Engineer: The target is a PAS fold-4 domain-containing protein from unclassified Betaproteobacteria.

Target sequence: MPILIVDTEGTLIFYNDPAEVILDQRFEETGEMPADEWSGLFAVADEARNPIAQEDRPMMMALSERKPFSRTVWMRCSHREWRHVSITAFPLVGEGGQFLGAQMIFWEV

Starting minibinder: SPELEKRIEEIAEAVAEQDEPYGLLFANIMKELVKKGAADEALDAVENGDFEKFREIVARELGTELDLVLNNLIPFLKDVIANQ

A model of the two together, with the target as the first chain:
């Protein structure tokens, strides 16, 4: 399962081995990335192939609304082909109810 | 197996009725566990209300990155199992 984790400001602080395949990059090489930097690695479009604004993407909606969001989209990273993916983003809440950021999980459909 | 898939779908749909993203999360966790050969063990744990075992299986097969989101998924699973 490809997994990305962001902090409360949307900074990408972690992604796992399956996500490295999709990003075509290793986390050890990229490290942490601000929201506008890592989101710029993706082109994300709706079913009609219209671009989806960064603030309307599931990860950013989970951060801003503090609710889970799911959406089926067309997604491409860097030099890869367009993929039809189901994206689900979840707010992360620690012990004591503290908001920690958000987690995005996605599957090709 | 079709029986396993049906059991997974029934729980996932019941969770999705309460919160669609968590229903999708459960379904996709179970699909990955099918690929790992751990889906029967995990589903038995869920149906028996052994959510600590379920958490352990997910961590073993898919990694601990899901631990925090499982804290929110497990209450939905508890409710679904209690109503069956």
């Amino acid at each position: 399962m490809p997994i990305l984790i962001v902090d409360t400001e949307g900074t990408l602080i972690f992604y796992n081995d399956p996500a490295e395949v999709i990003l075509d990059q290793r986390f050890e090489e990229t490290g942490e990335m601000p929201a506008d930097e890592w989101s710029g690695l993706f082109a994300v479009a709706d079913e009609a192939r219209n671009p989806i604004a960064q603030e309307d993407r599931p990860m950013m909606m989970a951060l801003s609304e503090r609710k889970p969001f799911s959406r089926t989209v067309w997604m491409r990273c860097s030099h890869r082909e367009w993929r039809h993916v189901s994206i689900t983003a979840f707010p992360l809440v620690g012990e004591g109810g503290q908001f920690l950021g958000a987690q995005m999980i996605f599957w090709e459909v | 197996s079709p029986e396993l898939e049906k059991r997974i779908e029934e729980i996932a749909e019941a969770v999705a009725e309460q919160d669609e993203p968590y229903g999708l999360l459960f379904a996709n966790i179970m699909k990955e566990l099918v690929k790992k050969g751990a889906a029967d063990e995990a589903l038995d744990a869920v149906e028996n209300g052994d959510f600590e075992k379920f958490r352990e299986i997910v961590a073993r097969e898919l990694g601990t990155e899901l631990d925090l989101v499982l804290n929110n998924l497990i209450p939905f699973l508890k409710d679904v199992i209690a109503n069956q």

Analyst: All structures and binding effects discussed here are predicted, not measured.

Engineer: Gain, loss or no change from N28D in the binder?

Analyst: A predicted gain. Asn28, in the binder's second helix, rests against Trp107 on a target strand. Aspartate keeps that contact and adds a hydrogen bond, plausibly because its carboxylate is a good acceptor for the indole NH. The binder's Glu32 also reaches Trp107, while its Pro21 leaves target Phe69 and its Glu65 loses a backbone hydrogen bond to target Gln103. This design becomes the incumbent.

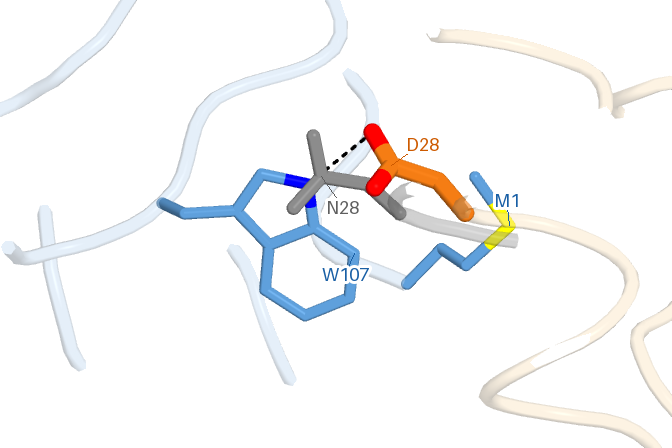
N28D beside target Met1 and Trp107, with the old side chain gray, the new one orange and target residues blue. In every panel, a dashed line is a polar contact in that particular model; the text goes by what most predictions agree on, which may be fewer bonds.

Engineer: Would L68F likely compromise the binder's hold on the target?

Analyst: Yes, the predicted hold weakens. Leu68, in the binder's fifth helix, lies against target Leu92 and Leu100. Phenylalanine keeps Leu100 but trades Leu92 for Gly94 in a loop, so the flat ring may fit this patch less well. Binder Glu65 regains its bond to target Gln103, without making up the difference. Leu68 stays.

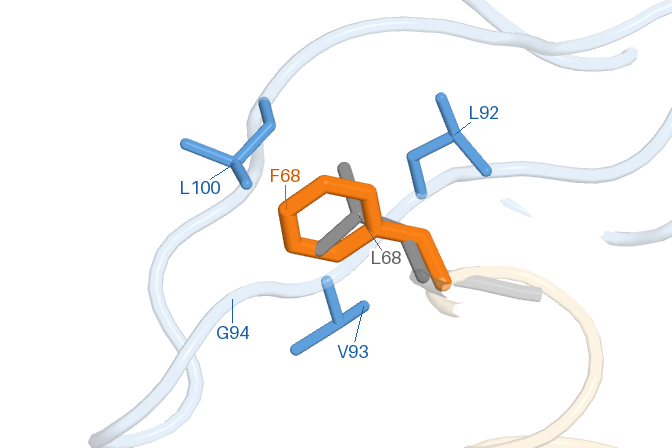
L68F with target Leu92, Val93, Gly94 and Leu100.

Engineer: Does the D28L variant show enhanced affinity over the incumbent?

Analyst: No, predicted affinity is greatly diminished. Leucine still touches target Trp107 but cannot hydrogen-bond to it, and binder Glu32 loses its contact with the ring. Although tryptophan is largely hydrophobic, this position appears to need a polar partner for it. Asp28 stays.

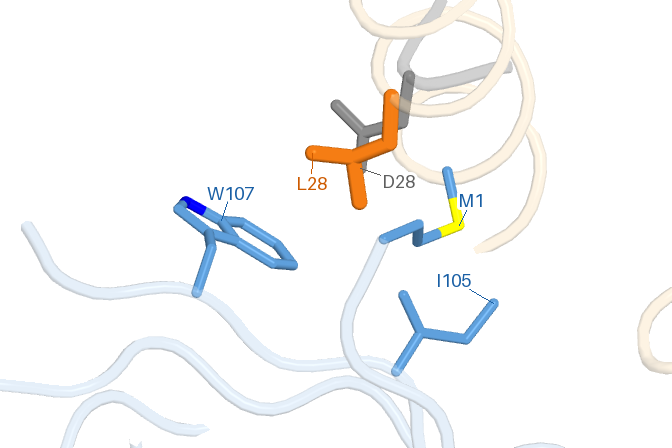
D28L near target Met1, Ile105 and Trp107.

Engineer: Can Y22H be regarded as beneficial for engaging the target?

Analyst: No, it is predicted to be highly detrimental. Tyr22, in the binder's second helix, lies against target Pro68 and Phe90. With histidine, the binder cannot be placed reliably on the target, so there are no new contacts to interpret. The smaller, more polar ring probably covers those nonpolar residues poorly. Tyr22 stays.

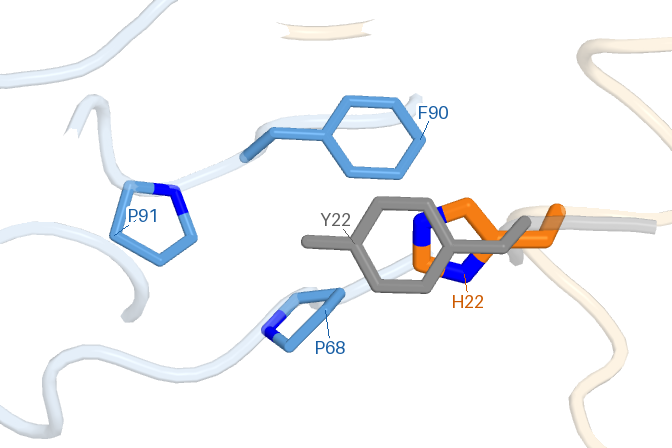
Y22H with target Pro68, Phe90 and Pro91.

Engineer: Does L25E+E65D reduce how well the binder holds on?

Analyst: Yes, the predicted hold is much reduced, and the binding arrangement becomes uncertain. In the incumbent, Leu25 sits against target Phe90, and Glu65 lies along target Ile3 and Phe14. One edit puts a charge beside an aromatic ring, and the other shortens a side chain that covers nonpolar surface. Either could be costly, and neither is kept.

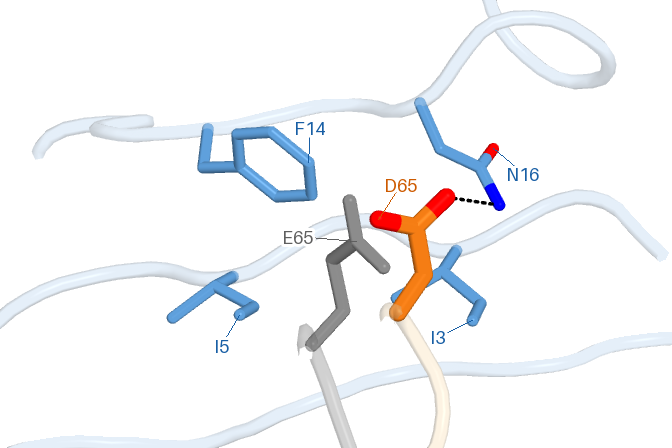
The E65D edit near target Ile3, Ile5, Phe14 and Asn16.

Engineer: Would you expect L24K to destabilise the complex?

Analyst: No, the complex is likely stabilised. Leu24, in the binder's second helix, has no consistent contact with the target. Lysine brushes target Ser70, Ser86, Thr88 and Trp107. A flexible, charged side chain may suit this mostly polar rim better than leucine, though such light contacts leave the reason uncertain. The incumbent now carries N28D+L24K.

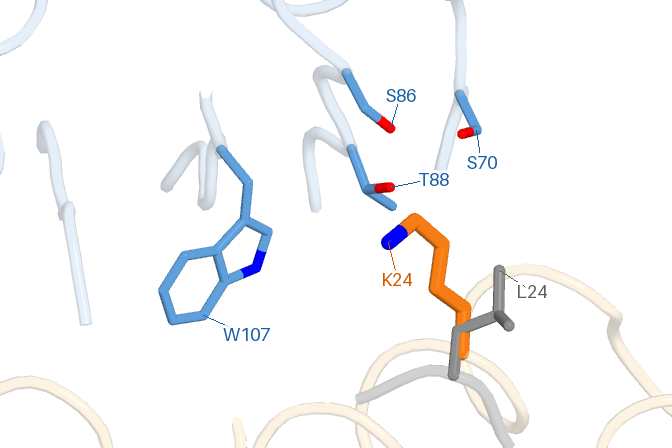
L24K with target Ser70, Ser86, Thr88 and Trp107.

Engineer: Gain, loss or no change from K24R+E32N?

Analyst: A predicted loss. Binder Arg24 forms a hydrogen bond to target Ser70, and binder Glu65 gains one to target Asn16. But the shorter Asn32 keeps only target Met1, where Glu32 also reaches Trp107. The binder's Asp28 loses its bond to Trp107, and its Leu66 leaves Met1. Those losses may outweigh the new bonds, though I cannot assign them to either edit. Both are dropped.

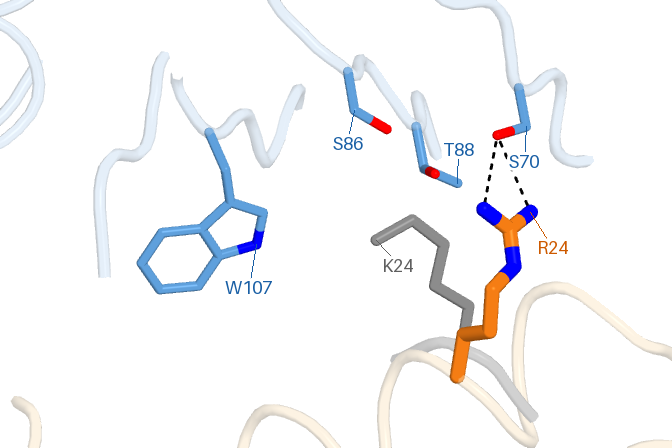
The K24R edit with target Ser70, Ser86, Thr88 and Trp107.

Engineer: Would L68N likely compromise the hold?

Analyst: Yes, it probably would. Asparagine still touches target Leu92 and hydrogen-bonds to the backbone of Val93, but gives up Leu100. Binder Glu65 regains its bond to target Gln103, while binder Asn72 loses one to the backbone of target Pro91. As with phenylalanine, only part of the leucine pair is covered, which suggests that spanning both matters. Leu68 stays.

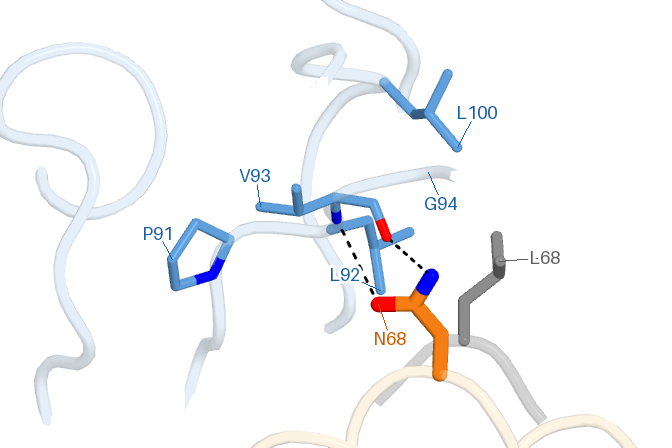
L68N among target Pro91, Leu92, Val93, Gly94 and Leu100.

Engineer: Does the I8V variant show enhanced affinity over the incumbent?

Analyst: No, predicted affinity is comparable. Position 8 is in the binder's first helix, and neither isoleucine nor valine makes a lasting contact with the target. Removing a methyl group there seems to matter little, and the incumbent keeps Ile8.

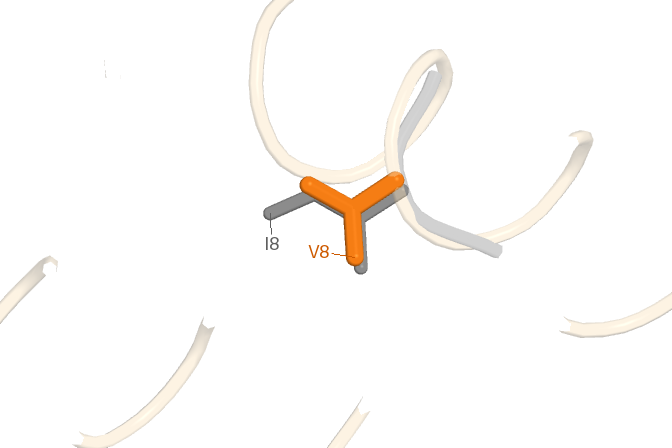
I8V, with no target residue close enough to be drawn.

Engineer: Can L68N+V69I be regarded as beneficial?

Analyst: No, it is detrimental in the predictions. Binder Asn68 now only grazes target Leu92 and again misses Leu100. Binder Ile69 touches target Phe90 just as valine does, and the bond from binder Glu65 to target Gln103 returns. L68N is already unfavorable alone, and the larger neighbor does not rescue it. Neither edit is kept.

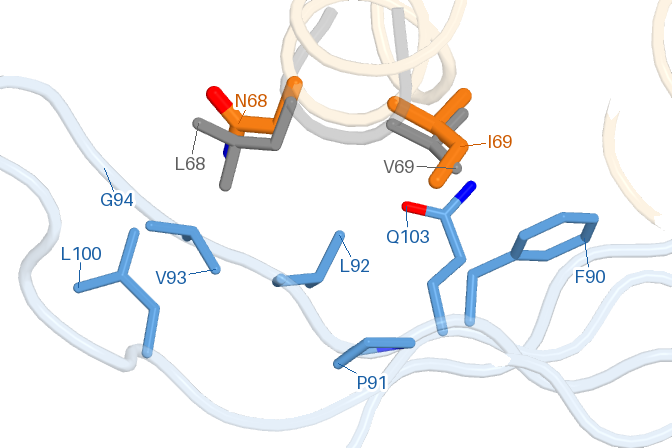
L68N+V69I with target Phe90, Leu92, Leu100 and nearby residues.

Engineer: Does L25K reduce how well the binder holds on?

Analyst: Yes, the predicted hold falls sharply, and no dependable bound arrangement emerges. The edit replaces the leucine against target Phe90 with a charged side chain. Lysine seems welcome at the rim in position 24, but one residue along, its charge would probably be buried against a nonpolar surface. Leu25 stays.

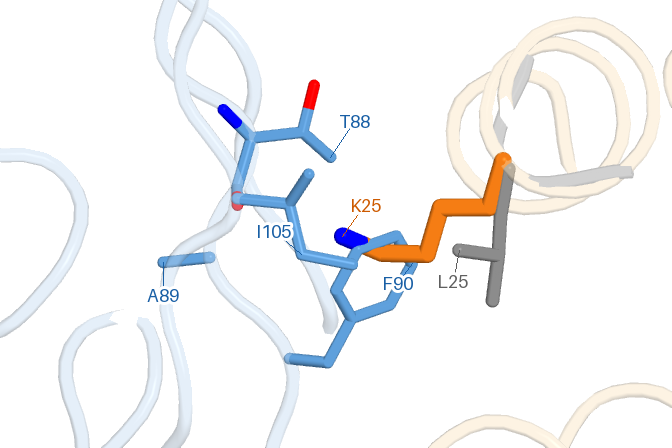
L25K laid onto the earlier design's pose, with target Thr88, Ala89, Phe90 and Ile105.

Engineer: Would you expect Y22A+L68M to destabilise the complex?

Analyst: Yes, it is likely destabilised by a large margin. Binder Ala22 no longer reaches target Pro68 or Phe90, whereas binder Met68 preserves the contacts with target Leu92 and Leu100. The binder's Pro21 picks up target Phe69 and Ser70, and its Lys24 bonds to target Ser86, but its Asp28 loses the bond to Trp107. Given Y22H, I suspect the missing ring, though the edits are not separated here. Both are dropped.

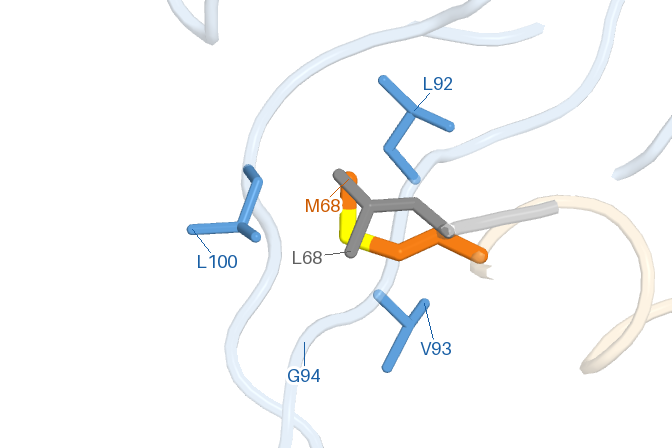
The L68M edit with target Leu92, Val93, Gly94 and Leu100.

Engineer: Gain, loss or no change from L25Q?

Analyst: A large predicted loss, again without a trustworthy placement of the binder. Glutamine is neutral, so charge alone cannot explain the trouble at position 25. With the glutamate and lysine designs, this suggests that target Phe90 needs a hydrophobic partner here. Leu25 stays.

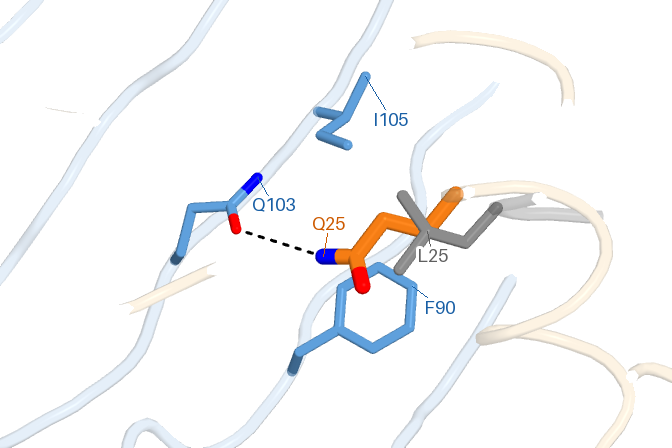
L25Q near target Phe90, Gln103 and Ile105.

Engineer: Would N72V likely compromise the hold?

Analyst: Yes, the predicted hold is far weaker. Asn72, in the binder's fifth helix, hydrogen-bonds to the backbone of target Pro91, while valine only skims that residue. Farther away, the binder's Asp28 loses its bond to target Trp107, its Glu32 leaves that ring, and its Ile29 leaves target Met1. A purely nonpolar group may sit badly beside the backbone and shift the binder. Asn72 stays.

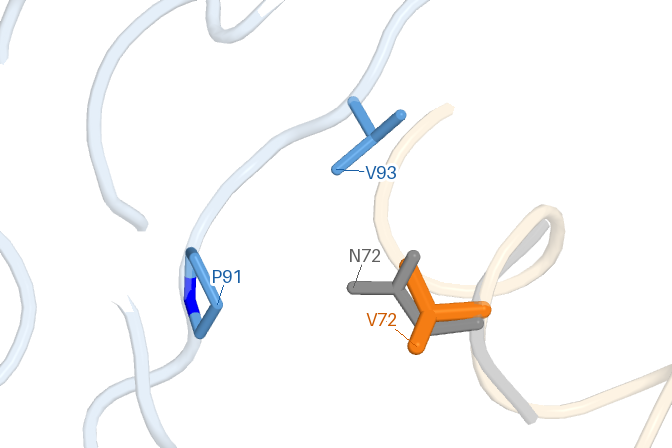
N72V beside target Pro91 and Val93.

Engineer: Does the E65R+L66P variant show enhanced affinity over the incumbent?

Analyst: No, predicted affinity is greatly diminished, and how the binder would sit is unclear. In the incumbent, Glu65 covers target Ile3 and Phe14, and Leu66 covers target Met1 and Ile3. Arginine reverses a charge, while proline removes the leucine side chain and may distort the fifth helix. Either could be responsible, and neither is kept.

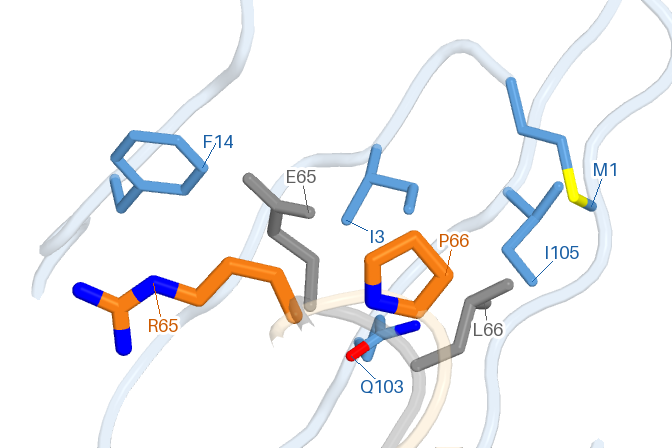
E65R+L66P laid onto the earlier design's pose, with target Met1, Ile3, Phe14, Gln103 and Ile105.

Engineer: Can P21A+N72T be regarded as beneficial?

Analyst: Yes, it is predicted to be beneficial. Binder Ala21 keeps proline's contacts with target Pro68 and Phe90. Binder Thr72 gives up the backbone bond and lightly touches target Pro91 and Val93. The binder's Glu65 gains a hydrogen bond to target Asn16, and its Val69 reaches target Leu92.

The bond to Pro91 is therefore dispensable in this design. Threonine resembles valine in shape, so its hydroxyl may suit that spot, or alanine may let the second helix settle better. Neither edit can take the credit alone, and both join the incumbent.

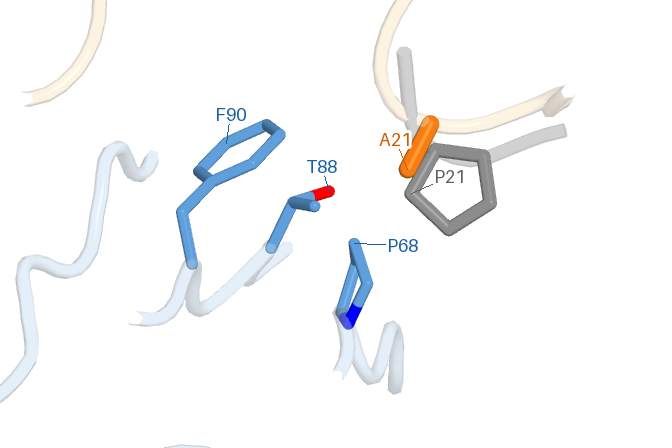
The P21A edit with target Pro68, Thr88 and Phe90.

Engineer: Does A21V reduce how well the binder holds on?

Analyst: Yes, the predicted hold is much reduced. Valine keeps target Pro68 and Phe90 and adds Ser70 and Thr88. However, binder Asp28 loses all contact with target Trp107, and binder Glu65 loses its bond to target Asn16. The branched side chain may wedge the binder away from these partners, so touching more residues locally does not pay. Ala21 stays.

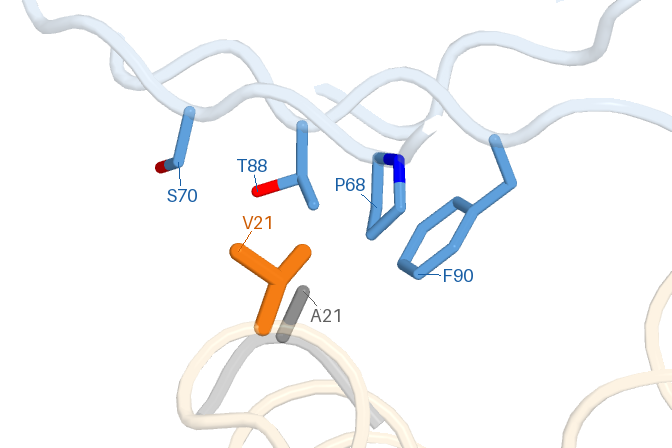
A21V with target Pro68, Ser70, Thr88 and Phe90.

Engineer: Which design comes out best overall?

Analyst: The one carrying P21A+L24K+N28D+N72T, which is predicted to bind far better than the start, with a confidently modelled interface.

Final sequence: SPELEKRIEEIAEAVAEQDEAYGKLFADIMKELVKKGAADEALDAVENGDFEKFREIVARELGTELDLVLNTLIPFLKDVIANQ

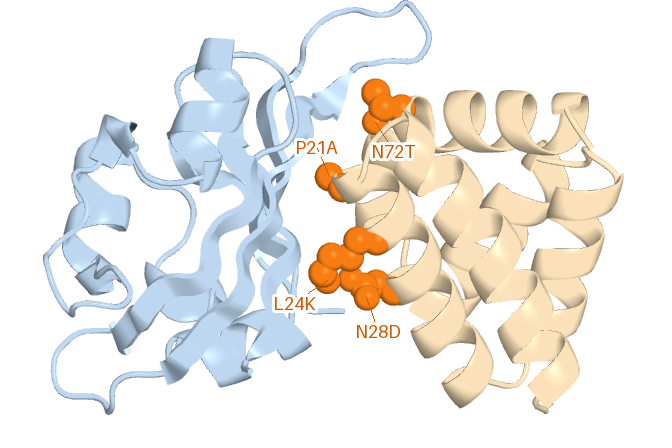
The final complex, with the target pale blue, the binder pale orange and side chains that differ from the start as orange spheres.

Engineer: What does this target want from a binder?

Analyst: The predictions favor nonpolar cover for target Phe90 and its neighbors, supplied by the binder's second and fifth helices. That means a large aromatic ring like Tyr22, a hydrophobic Leu25, a compact Ala21, and Val69 alongside. Binder Leu68 spans target Leu92 and Leu100, and binder Ile29, Glu32 and Leu66 gather around target Met1.

Among polar contacts, they favor binder Asp28 bonding to target Trp107, with Glu32 beside the ring. Every design that loses this bond fares worse. The final binder's Glu65 lies over target Ile3 and Phe14 and bonds to Asn16, while its Asn71 bonds to the backbone of target Val93. At the binder's edges, lysine is favored at 24, and threonine at 72 when paired with Ala21.

The predictions argue against polar or charged side chains at binder position 25, a smaller residue at 22, leucine at 28, valine at 21 or 72, and phenylalanine or asparagine at 68. They also disfavor new contacts that come at the cost of those on Phe90, the leucine pair or Trp107.